Designing a nanobody against a haloarchaeal lyase

A lone histidine sits in a loop, among hydrophobic and charged neighbors, at a site on L-malyl-CoA/beta-methylmalyl-CoA lyase (citE1) from Haloarcula marismortui. Our binder is a 125-residue nanobody that meets this site mainly through its CDR3 loop. All structures and binding effects here are computed, and none has been tested experimentally.

Target sequence: MTRLCRTFQTAPAAIPNDNSAKFLVSGLTSKGFQAPDWLVPDIEDGTAPSMKDEAVDNIIEHIPDHADDFAGDILPRVEWAYDDANARERGIEQVTRLAEAVGEELDGFVFPKVGRLDDVRDAAGVIADAERDAGLPEGTLEMAIILETAPGRSDLREICQYATDSRLSGLVFGPVDYTAELGGRTLDGERPRWDGLLEALSNETSAADIVAIGGPFDQLFHERAGVTYYNAEGYADQVAYEATIGIDGSWSLHPKQTEQANRIHMPTVEEMERDLHKIESFNEAKREGTGAVVVDGQMVDEATYKNFANTVKTVRAIDETHPAQTEAYYDDDLLARARDVELIFG

Starting nanobody: QVQLVESGGGMVQPGGSLRLSCAASGFTFSSYEMSWVRRAPGKGPEWVSTISSSGGSTSYADSVKGRFTISRDNAKNTLYLQMNSLKPEDTALYYCARGFEVYYRGTLRYGMDVWGQGTQVTVSS

Folding the sequences together gives this model.
């Protein structure tokens, strides 16, 4: 079963503005394809150092008002850093306060700047302690981490193996902090691509059956002749690349990006038709006592069937969370087939 | 679906007036800053005017100050540009554009994310 996260939308939990919770509330109330699968109220890099306490206060104030109407998951990003004891101490306090005040409404936490596996275990322990102190059942709150340090990259496999029987459910790439830690540079406007890291991330998270999420796209605008306008194509290109190499979700900085990423990560009508046809043909052959079938020139057996089943499982996960999206995207007959088909192997 | 549809363009003599309209749909119009941008033949886009979401604050390019007035009617989801004392250099395709802002790593970034198809204004004798 694939955990649904087409979109990882960070929203600063406080900004220096009369309405400091503006972006948090916007994220909580977005509708249609602008509604993210994961909303990440951001206490860390999205919130100014002087406003961290206000960010926590805003989350506590606004989550209860909106959580029942929010279809996706809510995972605040707290402060943390493998090499900064003060950041770790502030993160522990933030997790503790949030679990106590709104832990029943949250789905987990995101930890930035994690180090080696022992640091990831420490972060998981912080959540476990907060659950216990708040009276929440063990395992109520998930963990995602941002892979953005050299030590974290060095332990990628070990961290993913740890996830197979822990609260760790997702790894997110943070290219800005990663590039800075490695001493990387931007030359002539060229940003590092990190394709090798993204491929390794896709591989190791797939082996552990957890989600991989790409890094933010911060080239938000073009400027030409005094006019600044949204770079829709740049973001779409990055999301499409991430999807082609098996990254499960994309980082979004705004509901506009969330809409693009949600749509790009949808299985296409062609993919659905193709894969449903192969599943349905195999199921019929199995019921008639035939072992394997050839469908459109391809042998369908248990191993290849699982690939087709993943498409249906993905659509079902989206449909369960956001039925308005699937109903708008697929015609009624196709969606009914996806909802109804029996998945013999899976 | 977000849509912006401009109208009211046409041919007019120097010194004349036109009023452009932009009908907005598919989003909460009153929550967004709105702009007019124009593109003269053979030139890149040029910002003309911006109006705050409430209509309480406006700004103009120097080339149009005192001659053009931007306004909005949030109840009708409509943006307007009143153009007076038109000059041949005002000849352009005029676009309505929606503003949009992102807060990222301590900085509020602003730009335009949706554009209409434009309405042609031609000023010639």
């Amino acid at each position: 079963m694939t955990r649904l996260c087409r979109t990882f939308q960070t929203a600063p939990a406080a900004i220096p503005n009369d309405n400091s919770a503006k972006f948090l509330v916007s994220g909580l109330t977005s509708k249609g394809f602008q509604a993210p699968d994961w909303l990440v109220p951001d206490i860390e890099d999205g919130t100014a150092p002087s406003m961290k306490d206000e960010a926590v206060d805003n989350i506590i104030e606004h989550i209860p008002d909106h959580a029942d109407d929010f279809a996706g998951d809510i995972l605040p990003r707290v402060e943390w850093a493998y090499d900064d004891a003060n950041a770790r101490e502030r993160g522990i306090e933030q997790v503790t306060r949030l679990a106590e005040a709104v832990g029943e409404e949250l789905d987990g936490f995101v930890f930035p700047k994690v180090g080696r596996l022992d640091d990831v275990r420490d972060a998981a322990g912080v959540i476990a302690d907060a659950e216990r102190d708040a009276g929440l059942p063990e395992g109520t709150l998930e963990m995602a981490i941002i892979l953005e340090t050299a030590p974290g990259r060095s332990d990628l496999r070990e961290i993913c193996q740890y996830a197979t029987d822990s609260r760790l459910s997702g790894l997110v790439f943070g290219p800005v902090d990663y590039t800075a830690e490695l001493g990387g540079r931007t030359l002539d406007g060229e940003r590092p691509r990190w394709d090798g890291l993204l491929e390794a991330l896709s591989n190791e998270t797939s082996a552990a059956d957890i989600v991989a999420i790409g890094g933010p796209f911060d080239q938000l605008f073009h400027e030409r002749a005094g006019v600044t306008y949204y770079n829709a194509e740049g973001y779409a290109d990055q999301v499409a690349y991430e999807a082609t190499i098996g990254i499960d979700g994309s980082w979004s900085l705004h509901p506009k990006q969330t809409e693009q990423a949600n749509r790009i990560h949808m299985p296409t009508v062609e993919e659905m038709e193709r894969d449903l046809h192969k599943i349905e043909s195999f199921n019929e052959a199995k019921r008639e006592g035939t072992g394997a079938v050839v469908v459109d020139g391809q042998m369908v057996d248990e191993a290849t069937y699982k690939n087709f089943a993943n498409t249906v499982k993905t659509v079902r996960a989206i449909d369960e969370t956001h039925p308005a999206q699937t109903e708008a995207y697929y015609d009624d007959d196709l969606l009914a087939r996806a909802r109804d088909v029996e998945l013999i192997f899976g | 679906q977000v849509q912006l549809v401009e109208s009211g363009g046409g041919m007019v003599q120097p010194g004349g007036s036109l009023r452009l309209s932009c009908a907005a749909s598919g989003f909460t119009f009153s929550s967004y800053e709105m702009s007019w941008v124009r593109r003269a033949p053979g030139k890149g886009p040029e910002w003309v005017s911006t109006i705050s979401s409430s209509g309480g604050s406006t700004s103009y390019a120097d080339s149009v100050k005192g001659r053009f007035t931007i306004s909005r009617d949030n109840a009708k989801n409509t943006l307007y540009l009143q153009m007076n004392s038109l000059k041949p250099e005002d000849t352009a395709l005029y676009y309505c554009a929606r503003g949009f802002e992102v807060y990222y790593r301590g900085t509020l970034r602003y730009g335009m994310d949706v554009w209409g198809q434009g309405t042609q204004v031609t000023v010639s004798s």

Numbering is sequential along each chain, not an antibody scheme. Each round makes replacements in the parent, the best nanobody so far. Residues belong to the binder unless marked as the target's.

1. Problem: What do Y to M at position 103, Y to R at 104, Y to M at 110 and D to G at 113 do to binding? Solution: They severely impair predicted binding, so the parent stays. Y103 had rested against target P12, I15, P16 and F23, and Y104 against target D218 and L253. The variant cannot be placed reliably. Losing those rings may be responsible, though no replacement is isolated.

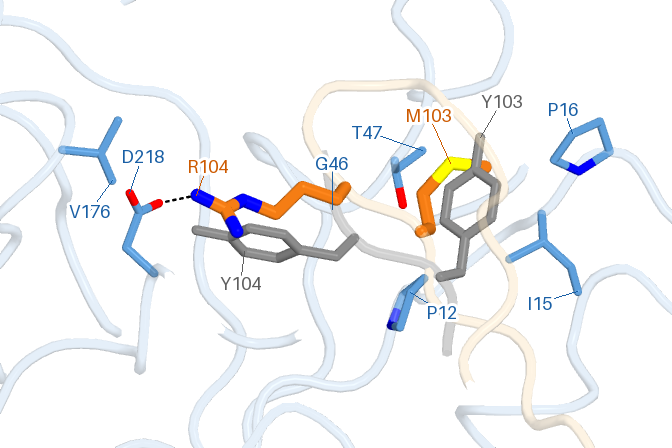
Y to M at 103 and Y to R at 104 (old side chains gray, new orange), near target P12, I15, P16 and D218 (blue). In every panel, a dashed line is a polar contact in that particular model; the text goes by what most predictions agree on, which may be fewer bonds.

2. Problem: Which way would T to Y at position 50, S to E at 53, E to Y at 101 and L to Y at 108 move binding? Solution: Upward, by prediction, and all are kept. E53 takes over E101's salt bridge to target K22, while Y101 hydrogen-bonds to that lysine and touches target F23. Position 108 trades target F23 for I15 and P16, hydrogen-bonding to the proline's backbone. Y50 makes no lasting contact. The credit cannot be divided.

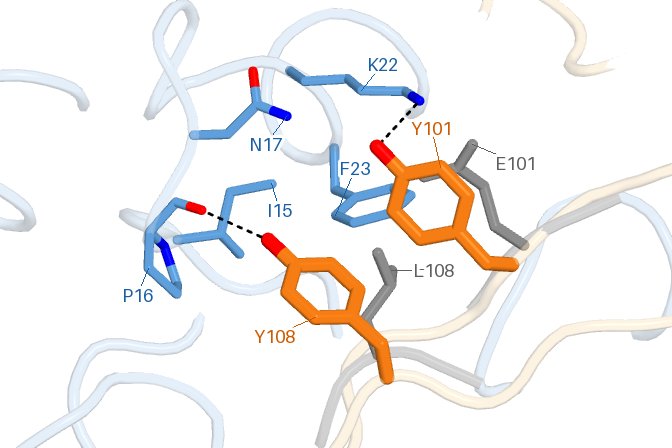
E to Y at 101 and L to Y at 108, near target I15, P16, K22 and F23.

3. Problem: Would L to V at position 93 and R to K at 105 help or hurt? Solution: Neither, the model suggests, so the parent stands. Framework position 93 lies off the interface. At 105, lysine preserves the positive charge and the salt bridges to target D45 and D177.

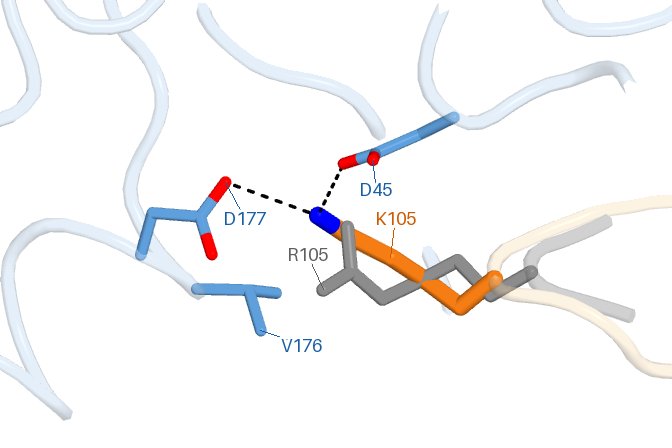
R to K at 105, near target D45, V176 and D177.

4. Problem: Do S to Q at position 31 and M to L at 112 reduce affinity? Solution: No, predicted affinity seems steady, and neither is kept. Position 31, in CDR1, stays unengaged. Position 112 bonds backbone to backbone with target strand residues T228 and Y230, which leucine does as readily as methionine.

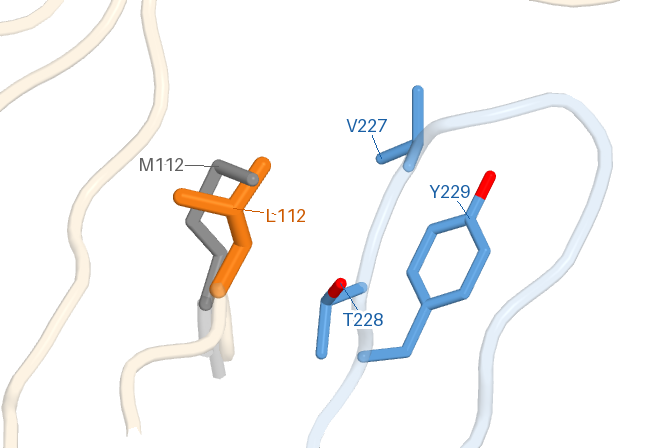
M to L at 112, near target V227, T228 and Y229.

5. Problem: What do E to Y at position 53, R to L at 105 and M to H at 112 do to binding? Solution: They enhance modeled binding, giving a new parent. Y53 lies against target K22 in place of a salt bridge. L105 still touches target V176 but gives up the bridges to target D45 and D177, which therefore seem dispensable. H112 adds a hydrogen bond to the backbone of target T228.

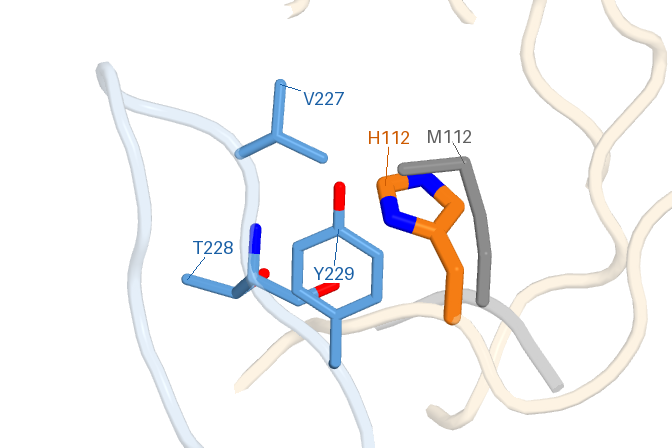
M to H at 112, near target V227, T228 and Y229.

6. Problem: In what direction would S to R at position 31 and N to D at 84 move binding? Solution: Predicted binding stays put, as does the parent. S31 only grazed target K22, and the longer arginine hydrogen-bonds to target T29 without evident benefit. Framework position 84 remains out of contact.

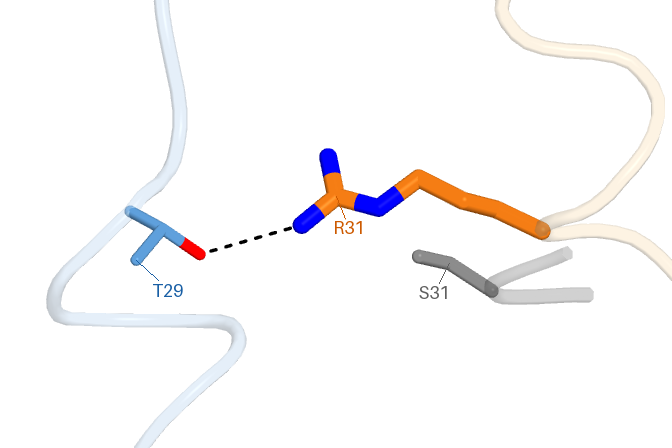
S to R at 31, near target T29.

7. Problem: Would P to R at position 45 and H to M at 112 help or hurt? Solution: Neither, by prediction, and both are dropped. Framework position 45 exchanges packing against target A225 and V227 for a hydrogen bond to target Y229. M112 retains the backbone pairing but loses histidine's extra bond. The replacements could each be neutral, or could cancel.

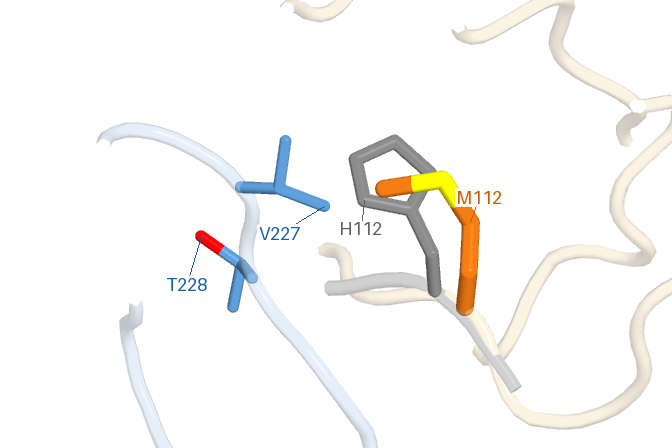
H to M at 112, near target V227 and T228.

8. Problem: Does Y to M at position 110 reduce affinity? Solution: No, computed affinity seems steady, and the parent remains. The hydrogen bond to target T228 comes from this residue's backbone and survives. That points toward the other replacements as the trouble in round 1.

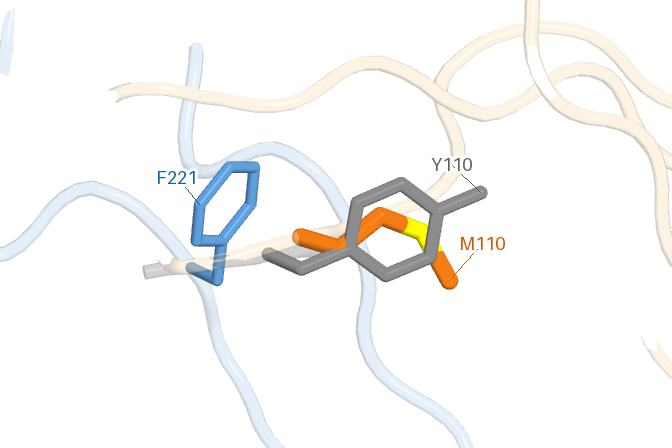
Y to M at 110, near target F221.

9. Problem: What does N to D at position 84 do alone? Solution: It leaves predicted binding essentially unchanged and is not kept. Neither side chain engages the target, so the added charge presumably goes unfelt.

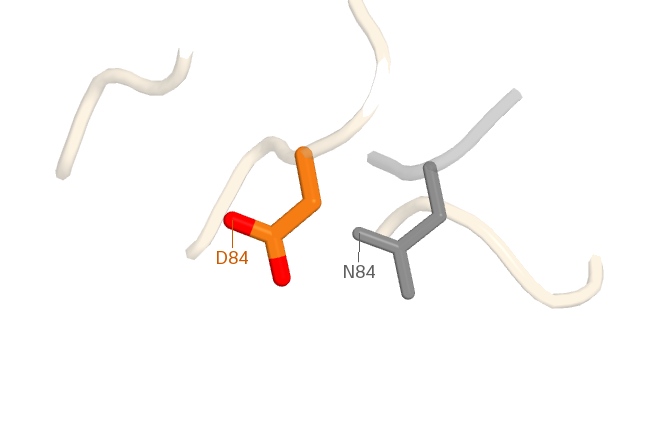
N to D at 84, with no target residue close enough to draw.

10. Problem: Which way would P to R at position 45 alone move binding? Solution: Upward in the model, and it joins the parent. The contacts explain this poorly, since arginine only brushes target A225, V227 and Y229. Elsewhere, R109 bonds to the backbone of target D218 and R39 no longer sits near the like-charged target R224, but both changes also occurred in neutral rounds. Comparison with round 7 suggests that histidine outperforms methionine at 112.

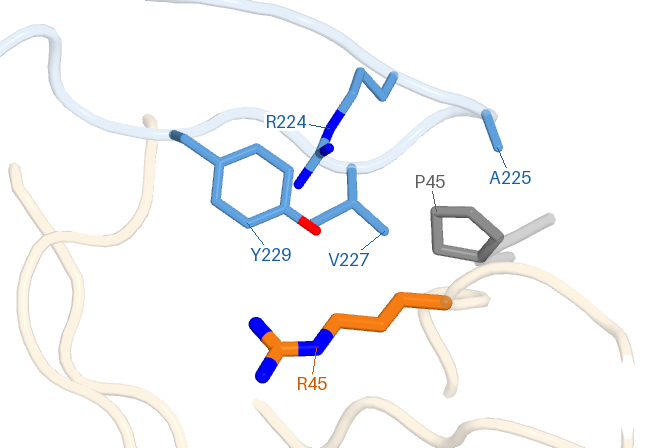
P to R at 45, near target R224, A225, V227 and Y229.

11. Problem: Would S to R at position 31 alone help or hurt? Solution: Neither, really, according to the prediction, so serine stays. Its backbone hydrogen bond to target K22 gives way to arginine's bonds with target T29, apparently an even trade.

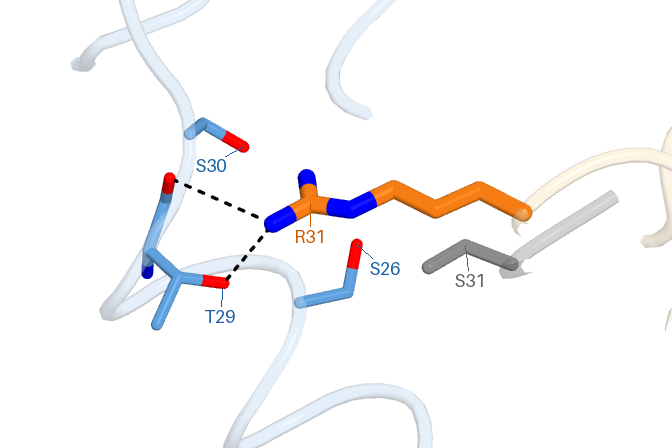
S to R at 31, near target S26, T29 and S30.

12. Problem: Does V to T at position 102 reduce affinity? Solution: Yes, predicted affinity falls sharply, and valine stays. V102 nestles against target H254, the site's histidine, whereas threonine merely skims target L220. The nanobody shifts, and F100 loses contact with target Y230 and K256. Threonine is similar in size but swaps a methyl for a hydroxyl, so this spot probably needs a nonpolar surface.

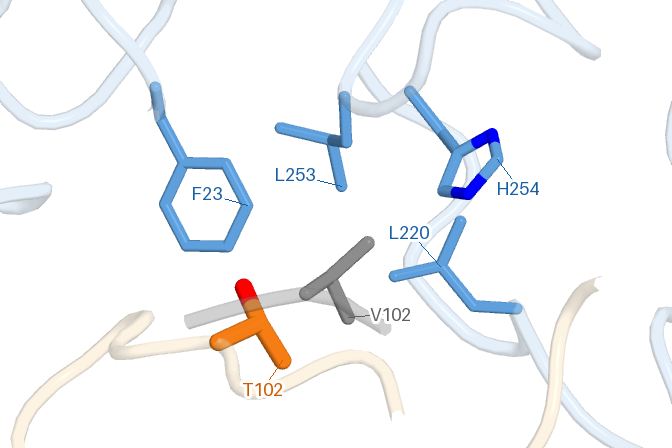
V to T at 102, near target F23, L220, L253 and H254.

13. Problem: What do S to R at position 31 and Y to T at 101 do to binding? Solution: They leave modeled binding about level, so the parent holds. R31 again reaches target T29. The smaller T101 keeps only a glancing contact with target F23, while V102 gains packing against target L253.

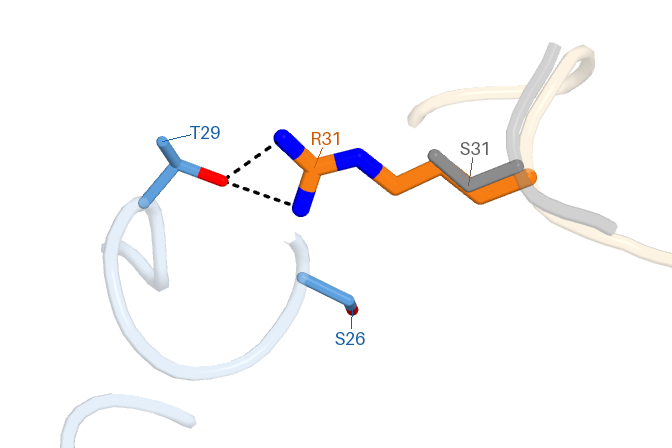
S to R at 31, near target S26 and T29.

14. Problem: In what direction would Y to T at position 101 alone move binding? Solution: Slightly upward, by prediction, and it is carried forward. The ring's packing against target F23 goes, as does E33's salt bridge to target K22. However, Y53 hydrogen-bonds to target N17 and V102 meets target L253. A smaller residue may let its neighbors settle.

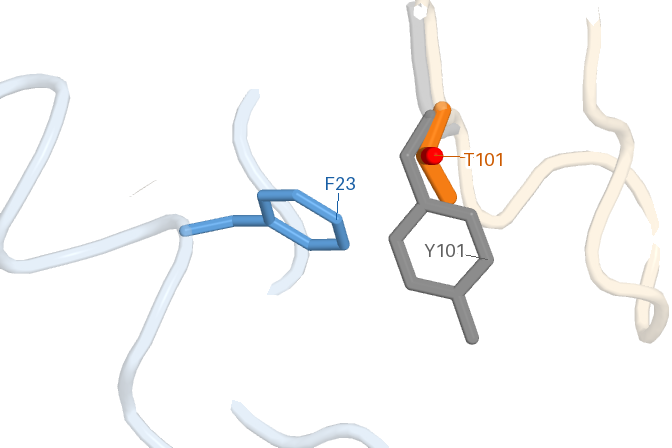
Y to T at 101, near target F23.

15. Problem: Would F to Y at position 100 and Y to F at 110 help or hurt? Solution: They are predicted to hurt badly and are discarded. F100 fits among target L220, F221, Y230, H254 and K256, and tyrosine loses the leucine and lysine contacts. F110 makes a backbone hydrogen bond to target T228. Since 110 tolerated methionine, the new hydroxyl at 100 is the likelier cause, though it is not tested alone.

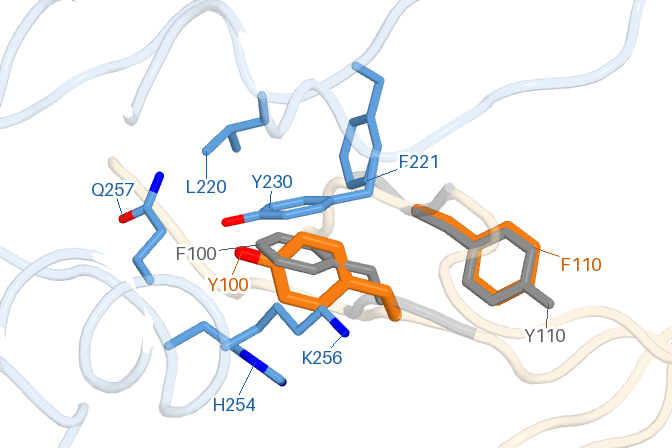
F to Y at 100 and Y to F at 110, near target L220, F221, Y230, H254 and K256.

16. Problem: Does Y to E at position 53 reduce affinity? Solution: No, expected affinity seems steady, and tyrosine stays. Y53 leans on target K22 and hydrogen-bonds to target N17, while glutamate forms a salt bridge with that lysine. Either way of engaging it appears to serve.

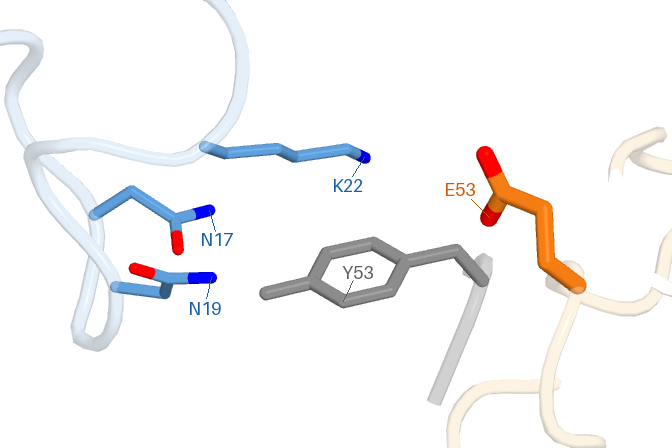
Y to E at 53, near target N17, N19 and K22.

The best design comes from round 14, with a confidently modeled interface and far better predicted binding than the start. It carries R45, Y50, Y53, T101, L105, Y108 and H112.

Final sequence: QVQLVESGGGMVQPGGSLRLSCAASGFTFSSYEMSWVRRAPGKGREWVSYISYSGGSTSYADSVKGRFTISRDNAKNTLYLQMNSLKPEDTALYYCARGFTVYYLGTYRYGHDVWGQGTQVTVSS

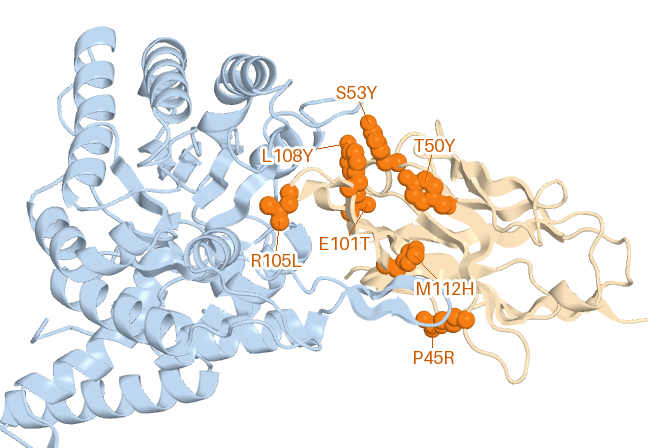
The final complex, with the target pale blue, the binder pale orange and side chains that differ from the start as orange spheres.

For this target, the predictions favor a CDR3 rich in aromatic and nonpolar side chains. F100 and V102 pack around target H254, Y103 and Y108 cover target I15 and P16, and Y104 meets target D218 and L253. Position 112 pairs its backbone with target T228 and Y230, with histidine apparently preferred, while W115 covers target V227 and Y229.

Around that core, the predictions favor arginine at 45, either tyrosine or glutamate at 53 and, slightly, threonine over tyrosine at 101. New charges at 31 or 84 offer no evident gain. The changes to avoid are a hydroxyl at 102 and, less certainly, a hydroxyl at 100 or loss of the rings at 103 and 104.